# Reading a nanobody interface on a ferredoxin subunit

The nanobody covers a patch of strands, loops and short helical turns on the ferredoxin subunit of a non-heme iron oxygenase from Actinomycetota. This surface mixes acidic side chains, exposed backbone and some nonpolar groups. All structures and changes in binding here come from computation, not from experiment.

Target sequence: MGADQVERGDVVEVRVDGCQLAIVRTQGDAYFAMDALCTHGRANLAEGFVDGDEIECPKHNGRFNVATGEAVAHPAKVSVRTHPCQVRDGRVEVQL

Starting nanobody: EVQLVESGGGLVQAGGSLGLSCSASGLTVSRKRNGWYRQAPGKQREFVARINRYGNTGYADTVKGRFTISRDNAKNTVYLQMNSLKPEDTAVYYCSSRDPGPDAYWGQGTLVTVSS

This is the structural model for those sequences.
Amino acid sequence: MGADQVERGDVVEVRVDGCQLAIVRTQGDAYFAMDALCTHGRANLAEGFVDGDEIECPKHNGRFNVATGEAVAHPAKVSVRTHPCQVRDGRVEVQL
Amino acid sequence: EVQLVESGGGLVQAGGSLGLSCSASGLTVSRKRNGWYRQAPGKQREFVARINRYGNTGYADTVKGRFTISRDNAKNTVYLQMNSLKPEDTAVYYCSSRDPGPDAYWGQGTLVTVSS
């Protein structure tokens, strides 16, 4: 996908090799890739909200660090898998 | 053909209020993620407010508590109510509409100028 297709402070869904991913672009212009489906209840993180370095699930009130996938709120530890990604030649590249 | 048309921009004094509208045709706003973004001269476009198809809202820290996004599904229109305006809110305001995927529709923008 093109890097400009995701706005700063926003998230979009992409499908790469049959995998549903959420691509986050922070206000700091950093790109991160996470599994789009929340581990509980199959909420789509691409419908959530980016807040700093965190993303909030739209259905389950979970917040996750976009770089690590780790749950931010105590006492729950429901992590989301992340994938290495980079911007190259104006495109977001994800390593699955 | 999809069109998004912003309106309501203008000149307002600091501390004032202004309401923006984004009228949509060719798509149904209640089924989309809708957002407002702004771009000040010489700066990059930045996120302002977002409403998803579930009705959940999100705001940039710089506008939280002052701006409110809403939509009227019967009029197929998205709104941005801006209160307690500051000179740093001066920008061209754009509305957007999208599915969760990377493709998005954008309006042409409406200018908001906040004078001190």
């Amino acid at each position: 996908m093109g890097a400009d297709q995701v706005e700063r402070g926003d998230v979009v869904e992409v499908r790469v090799d049959g995998c549903q991913l959420a691509i986050v672009r922070t206000q700091g212009d950093a790109y991160f890739a996470m599994d789009a489906l929340c581990t509980h209840g199959r909420a789509n993180l691409a419908e959530g909200f980016v807040d700093g370095d965190e993303i909030e699930c739209p259905k389950h009130n979970g917040r996750f660090n976009v770089a690590t996938g780790e749950a931010v709120a105590h006492p729950a530890k429901v992590s989301v898998r992340t994938h290495p990604c980079q911007v190259r030649d104006g495109r977001v590249e994800v390593q699955l | 053909e999809v069109q998004l048309v912003e309106s309501g921009g203008g000149l307002v004094q600091a501390g004032g209020s202004l309401g923006l509208s984004c009228s949509a045709s060719g798509l149904t706003v209640s089924r989309k993620r809708n957002g407002w973004y702004r771009q000040a001269p010489g700066k990059q476009r930045e996120f302002v407010a977002r409403i998803n198809r579930y009705g959940n809202t999100g705001y940039a820290d710089t506008v939280k508590g002052r701006f409110t996004i809403s939509r009227d599904n019967a009029k197929n229109t998205v709104y941005l109510q801006m209160n307690s305006l500051k000179p740093e809110d001066t920008a061209v305001y754009y509305c957007s509409s999208r599915d969760p995927g990377p493709d998005a529709y954008w309006g042409q923008g409406t200018l908001v100028t906040v004078s001190s």

Residues are numbered sequentially along each chain, without an antibody numbering scheme. Substitutions are always in the binder. Each variant is compared with the working design, the best so far, which is initially the starting nanobody.

## 1. R33->F

Problem: In CDR1, R33 forms a salt bridge with target D10, hydrogen-bonds to the backbone of V11 and rests against E47. What does R33->F do?

Solution: The variant ranks worse and is dropped. It has no reliable modelled placement, so new contacts cannot be assigned. Phenylalanine offers neither charge nor side-chain hydrogen bonds, which probably explains the loss.

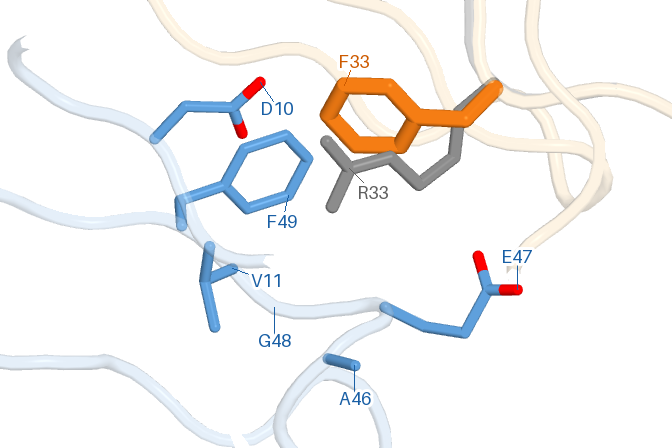
R33->F laid onto the earlier design's pose near target D10, V11 and E47, with the old side chain gray, the new one orange and target residues blue. Throughout, dashed lines are the polar contacts of just the one model drawn; the discussion ignores those that don't recur across predictions.

## 2. P102->R

Problem: P102 in CDR3 lies against target M1 and Q5. How does P102->R fare?

Solution: Predicted binding is weaker, and proline stays. The variant's position on the target is uncertain. A long, charged side chain may fit poorly here, or the loop may need proline's rigidity.

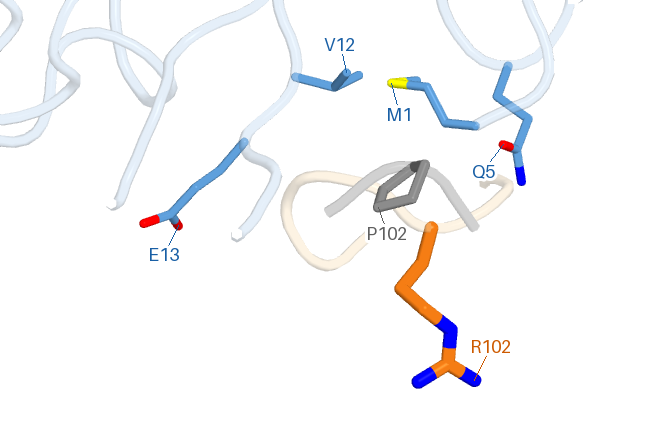
P102->R beside target M1, Q5, V12 and E13.

## 3. N56->Q + P100->V

Problem: N56 in CDR2 touches target F49. P100 in CDR3 touches E47 and shares a backbone hydrogen bond with E13. What follows from N56->Q + P100->V?

Solution: Predicted affinity increases greatly, and this becomes the working design. Q56 keeps F49 and reaches target P58, hydrogen-bonding to its backbone. V100 keeps the backbone bond and nestles against E13, A46 and E47. A closer fit at either site could outweigh the loss of binder R53's salt bridge to E47, but the credit cannot be divided.

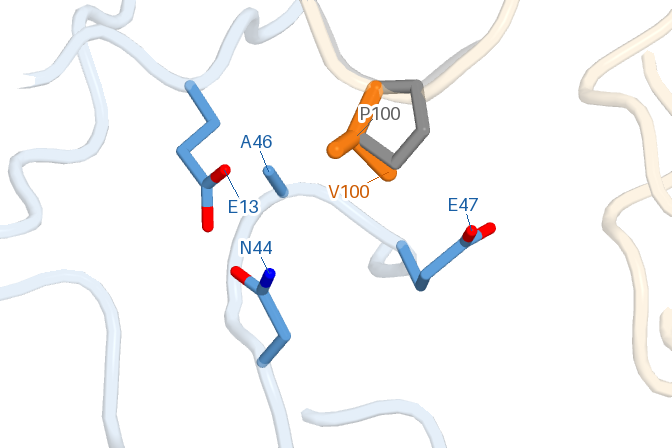
P100->V among target E13, N44, A46 and E47.

## 4. Q56->Y + V100->H

Problem: Q56 meets target F49 and P58, while V100 sits against E13, A46 and E47. What is the effect of Q56->Y + V100->H?

Solution: The pair ranks worse and is set aside. Y56 touches target F49, K59 and H60 but lacks the bond to P58. H100 gains hydrogen bonds to E13 and E47 while losing A46. The rings may fit less well, though either could be responsible.

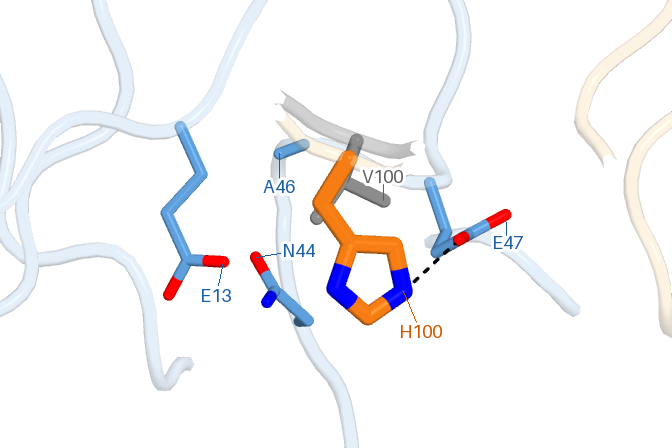
V100->H with target E13, N44, A46 and E47.

## 5. R33->Y

Problem: R33 now pairs with target D10 and hydrogen-bonds to the backbone of A46, E47 and G48. What happens with R33->Y?

Solution: Predicted affinity is much lower, so arginine remains. No trustworthy binding arrangement emerges. A single hydroxyl apparently cannot replace a charged group that donates hydrogen bonds in several directions.

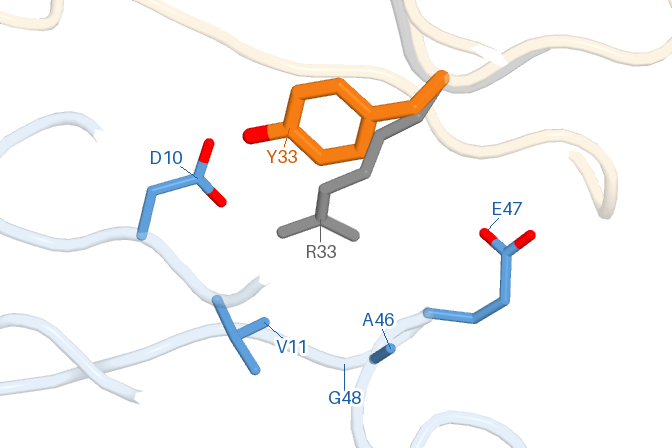
R33->Y laid onto the earlier design's pose near target D10, A46, E47 and G48.

## 6. T57->A + G58->Y

Problem: T57 and G58 in CDR2 only graze target F49. How does T57->A + G58->Y compare?

Solution: This variant ranks worse and is not kept. A57 stays peripheral, while Y58 lies against target F49 and D51 and hydrogen-bonds to D51. Binder R33 and R98 also change backbone partners. That rearrangement may offset the gains, but the contacts give no clear explanation.

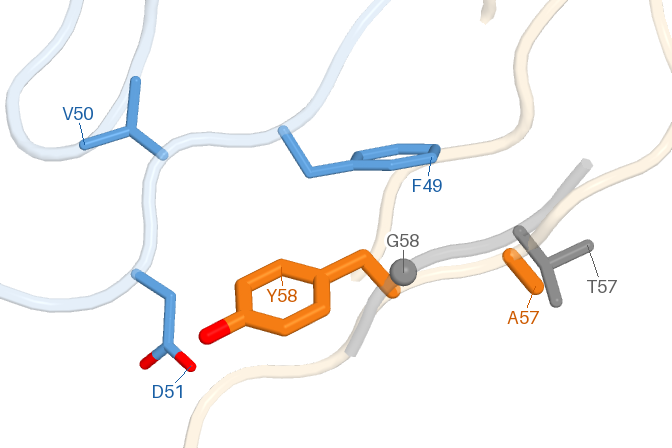
T57->A + G58->Y near target F49, V50 and D51.

## 7. N52->F + R53->H

Problem: In CDR2, N52 hydrogen-bonds to the backbone of target E47 and touches F49, while R53 leans on E47. What does N52->F + R53->H bring?

Solution: Predicted binding is stronger, and both substitutions enter the working design. F52 gives up the hydrogen bond but lies against F49, plausibly a favorable aromatic pairing. H53 still touches E47. Elsewhere, binder R50 gains bonds to the backbone of target R8 and G9, while framework Q44 and R45 lose their links to R8 and E7.

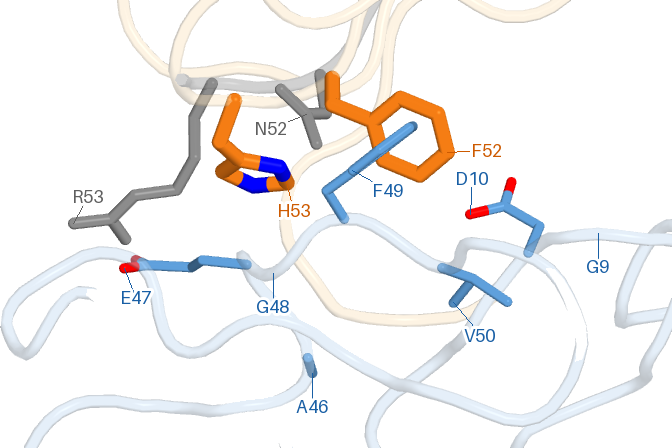
N52->F + R53->H near target E47, G48 and F49, with the old binder laid onto the new pose.

## 8. H53->R

Problem: H53 rests against target E47. What does the reversion H53->R do with F52 in place?

Solution: Predicted affinity decreases, so histidine stays. R53 forms a salt bridge with E47, but binder Y54 loses contact with that residue and R50 loses its bond to the R8 backbone. Histidine may suit its neighbors better, and an added salt bridge need not improve the whole interface.

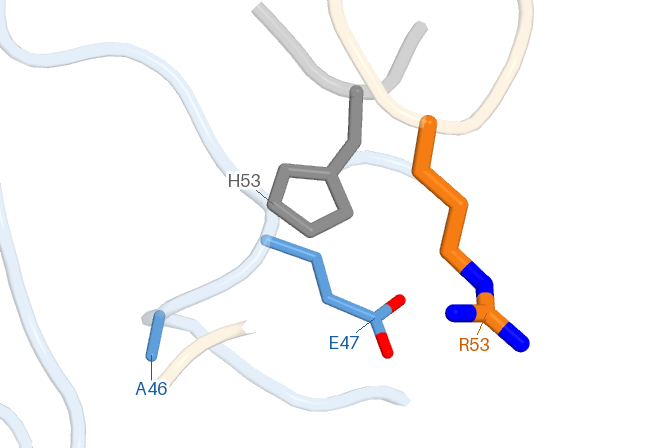
H53->R beside target A46 and E47.

## 9. R98->F

Problem: R98 in CDR3 makes a salt bridge with target D10 and a hydrogen bond to the V11 backbone. How does R98->F fare?

Solution: It ranks far worse and is discarded. The modelled complex is too uncertain to interpret. A nonpolar ring can make neither interaction, which suggests that D10 needs R98 as well as R33.

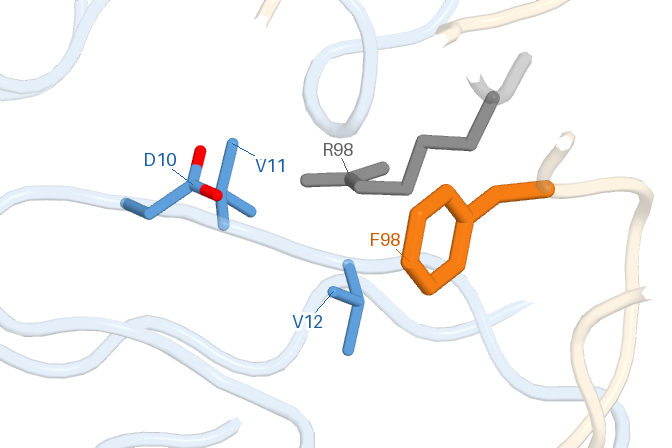
R98->F near target D10, V11 and V12.

## 10. R50->L + D103->I

Problem: R50 in CDR2 pairs with target D10 and bonds to the backbone of R8 and G9. D103 in CDR3 just brushes Q5. What comes of R50->L + D103->I?

Solution: The pair is predicted to be very harmful and is rejected. L50 touches D10 without a salt bridge or backbone bonds, and I103 has no lasting target contact. Losing R50's polar interactions is the likelier cause, although it is not tested alone.

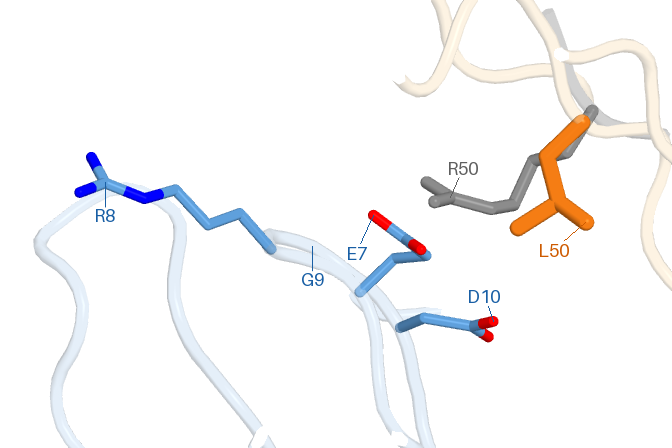
R50->L beside target E7, R8, G9 and D10.

## 11. R50->S + Y54->R

Problem: R50 engages target R8, G9 and D10, and Y54 in CDR2 lies against E47 and P58. What is the result of R50->S + Y54->R?

Solution: Predicted binding is much weaker, and the working design stands. S50 makes no consistent target contact. R54 hydrogen-bonds to target N61 and the P58 backbone but leaves E47. As in variant 10, a missing partner for D10 is a plausible cause, though R54 may contribute.

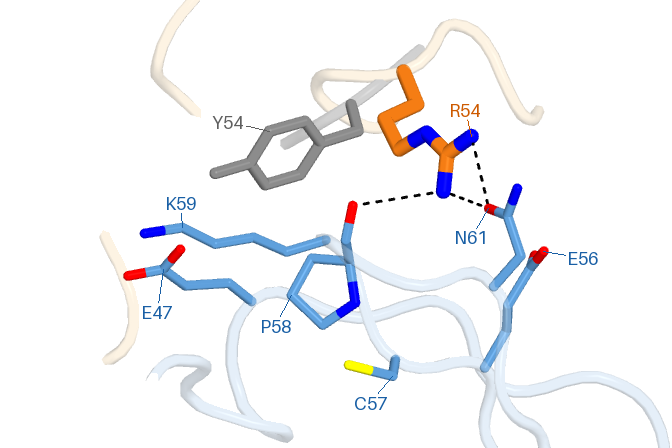
Y54->R near target E47, P58, K59 and N61.

## 12. G58->Q

Problem: Binder G58 has no persistent contact with the target. What does G58->Q change?

Solution: Predicted affinity is higher, and Q58 joins the working design. It hydrogen-bonds to the backbone of target G9 and V50, while binder R50 releases the backbone of R8 and G9. The flexible amide seems to link two stretches of target chain that glycine cannot reach.

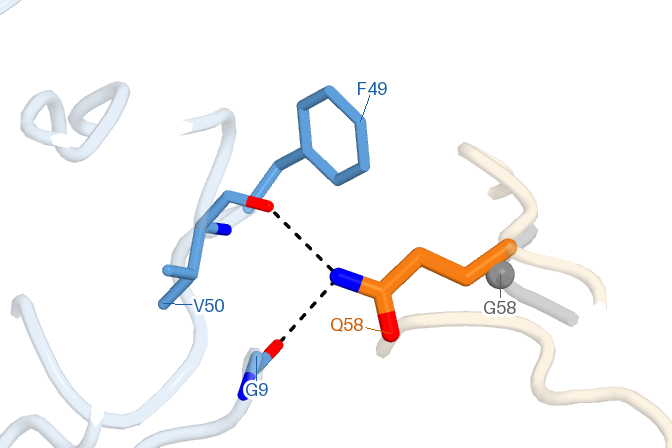
G58->Q with target G9, F49 and V50.

## 13. R33->I + F52->N

Problem: R33 pairs with target D10 and bonds to the backbone of V11, A46 and G48. F52 covers G48 and F49. How does R33->I + F52->N rank?

Solution: It ranks far worse, and neither substitution is kept. I33 only skims A46 and E47, and N52 makes faint contact with E47 and F49. Variants 1 and 5 suggest that losing R33 is costly in itself, so the share of N52 is unknown.

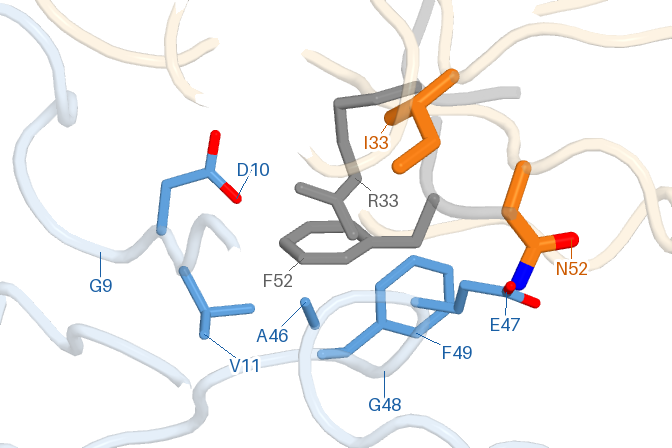
R33->I + F52->N near target D10, V11, A46, E47, G48 and F49.

## 14. Y54->F + Q56->F

Problem: Y54 touches target E47 and P58. Q56 now lies on F49 and hydrogen-bonds to target E56. What does Y54->F + Q56->F do?

Solution: Predicted affinity decreases sharply, and the pair is dropped. F54 retains only P58 and F56 only F49. Binder Y37 and R50 also lose their polar links to E7. Removing the hydroxyl and the amide probably leaves this acidic edge poorly matched.

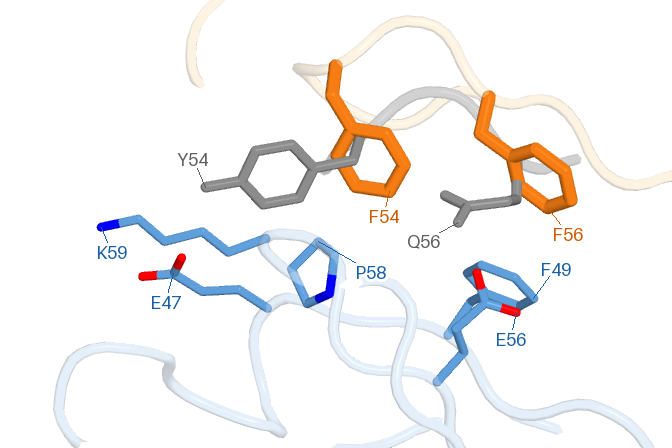
Y54->F + Q56->F near target E47, F49, E56 and P58.

## 15. Q56->K + P102->A

Problem: Q56 contacts target F49 and E56, while P102 now rests on Q5 and V12. What follows from Q56->K + P102->A?

Solution: Predicted binding is far weaker, so both original residues stay. K56 touches F49 but, despite its charge, does not pair with E56. A102 keeps Q5 and loses V12. The missing hydrogen bond, the smaller side chain or a looser CDR3 could each contribute.

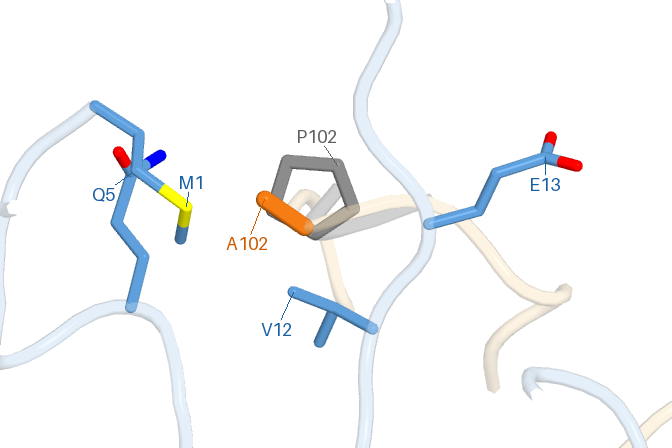
P102->A beside target M1, Q5, V12 and E13.

## 16. Q56->N + R98->L

Problem: Q56 hydrogen-bonds to target E56, and R98 engages D10 and the V11 backbone. How does Q56->N + R98->L fare?

Solution: The variant ranks far worse and is set aside. It finds no dependable placement on the target. Leucine cannot pair with D10, which echoes variant 9, though the shorter amide at position 56 may add to the cost.

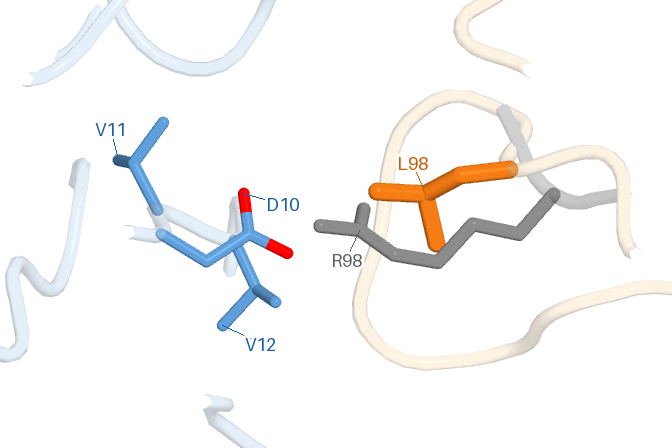
R98->L near target D10, V11 and V12.

## 17. F52->V + R98->Y

Problem: F52 lies over target G48 and F49, and R98 bonds to D10 and the V11 backbone. What is the effect of F52->V + R98->Y?

Solution: Predicted affinity is much lower, and the working design is unchanged. V52 scarcely reaches G48 and loses F49. Y98 hydrogen-bonds to D10 and touches V12, but the salt bridge is gone. Both lost charge and lost aromatic contact may matter.

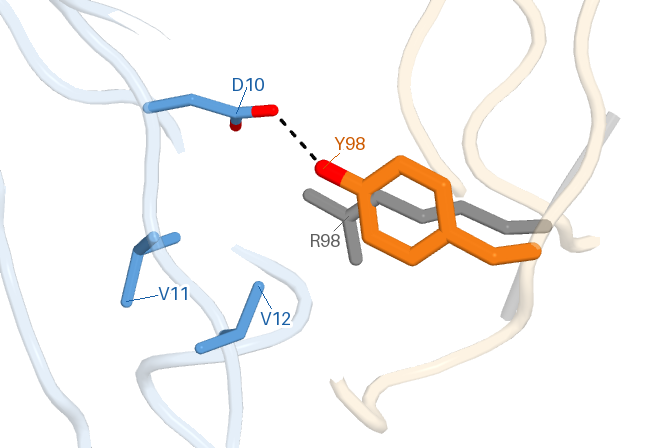
R98->Y beside target D10, V11 and V12.

## The final design and what the target favors

The best design is variant 12, carrying N52->F + R53->H + N56->Q + G58->Q + P100->V. It ranks far better than the start, and its interface is predicted with confidence.

Final sequence: EVQLVESGGGLVQAGGSLGLSCSASGLTVSRKRNGWYRQAPGKQREFVARIFHYGQTQYADTVKGRFTISRDNAKNTVYLQMNSLKPEDTAVYYCSSRDVGPDAYWGQGTLVTVSS

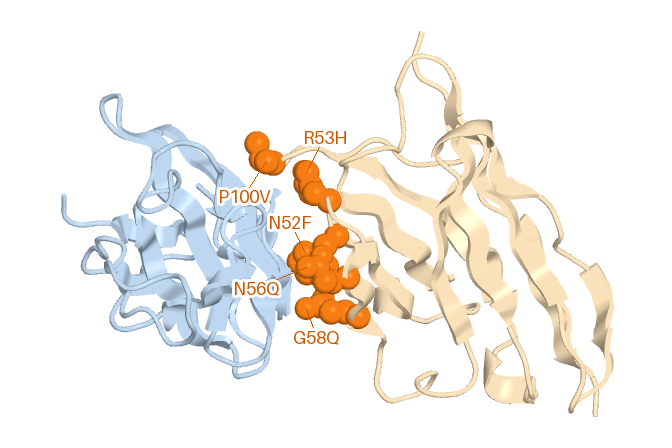
The final complex, with the target pale blue, the binder pale orange and side chains that differ from the start shown as orange spheres.

Above all, the predictions favor arginines at binder positions 33, 50 and 98, surrounding target D10. R33 and R98 also bond to target backbone, while R50 joins Y37 at E7. The evidence is most direct for R33 and R98, each of which is replaced alone.

Around this core, they favor histidine at 53 against target E47 and glutamine at 58 reaching the backbone of G9 and V50. Paired substitutions give less certain support for F52 over G48 and F49, Y54 against E47 and P58, Q56 toward E56, and a compact V100 beside E13 and A46. Proline is favored at 102, against Q5 and V12.

The predictions argue against uncharged replacements for the three arginines and against removing the polar groups at both 54 and 56. They also discourage adding positive charge simply because the surface is acidic, since arginine ranks worse at both 53 and 102.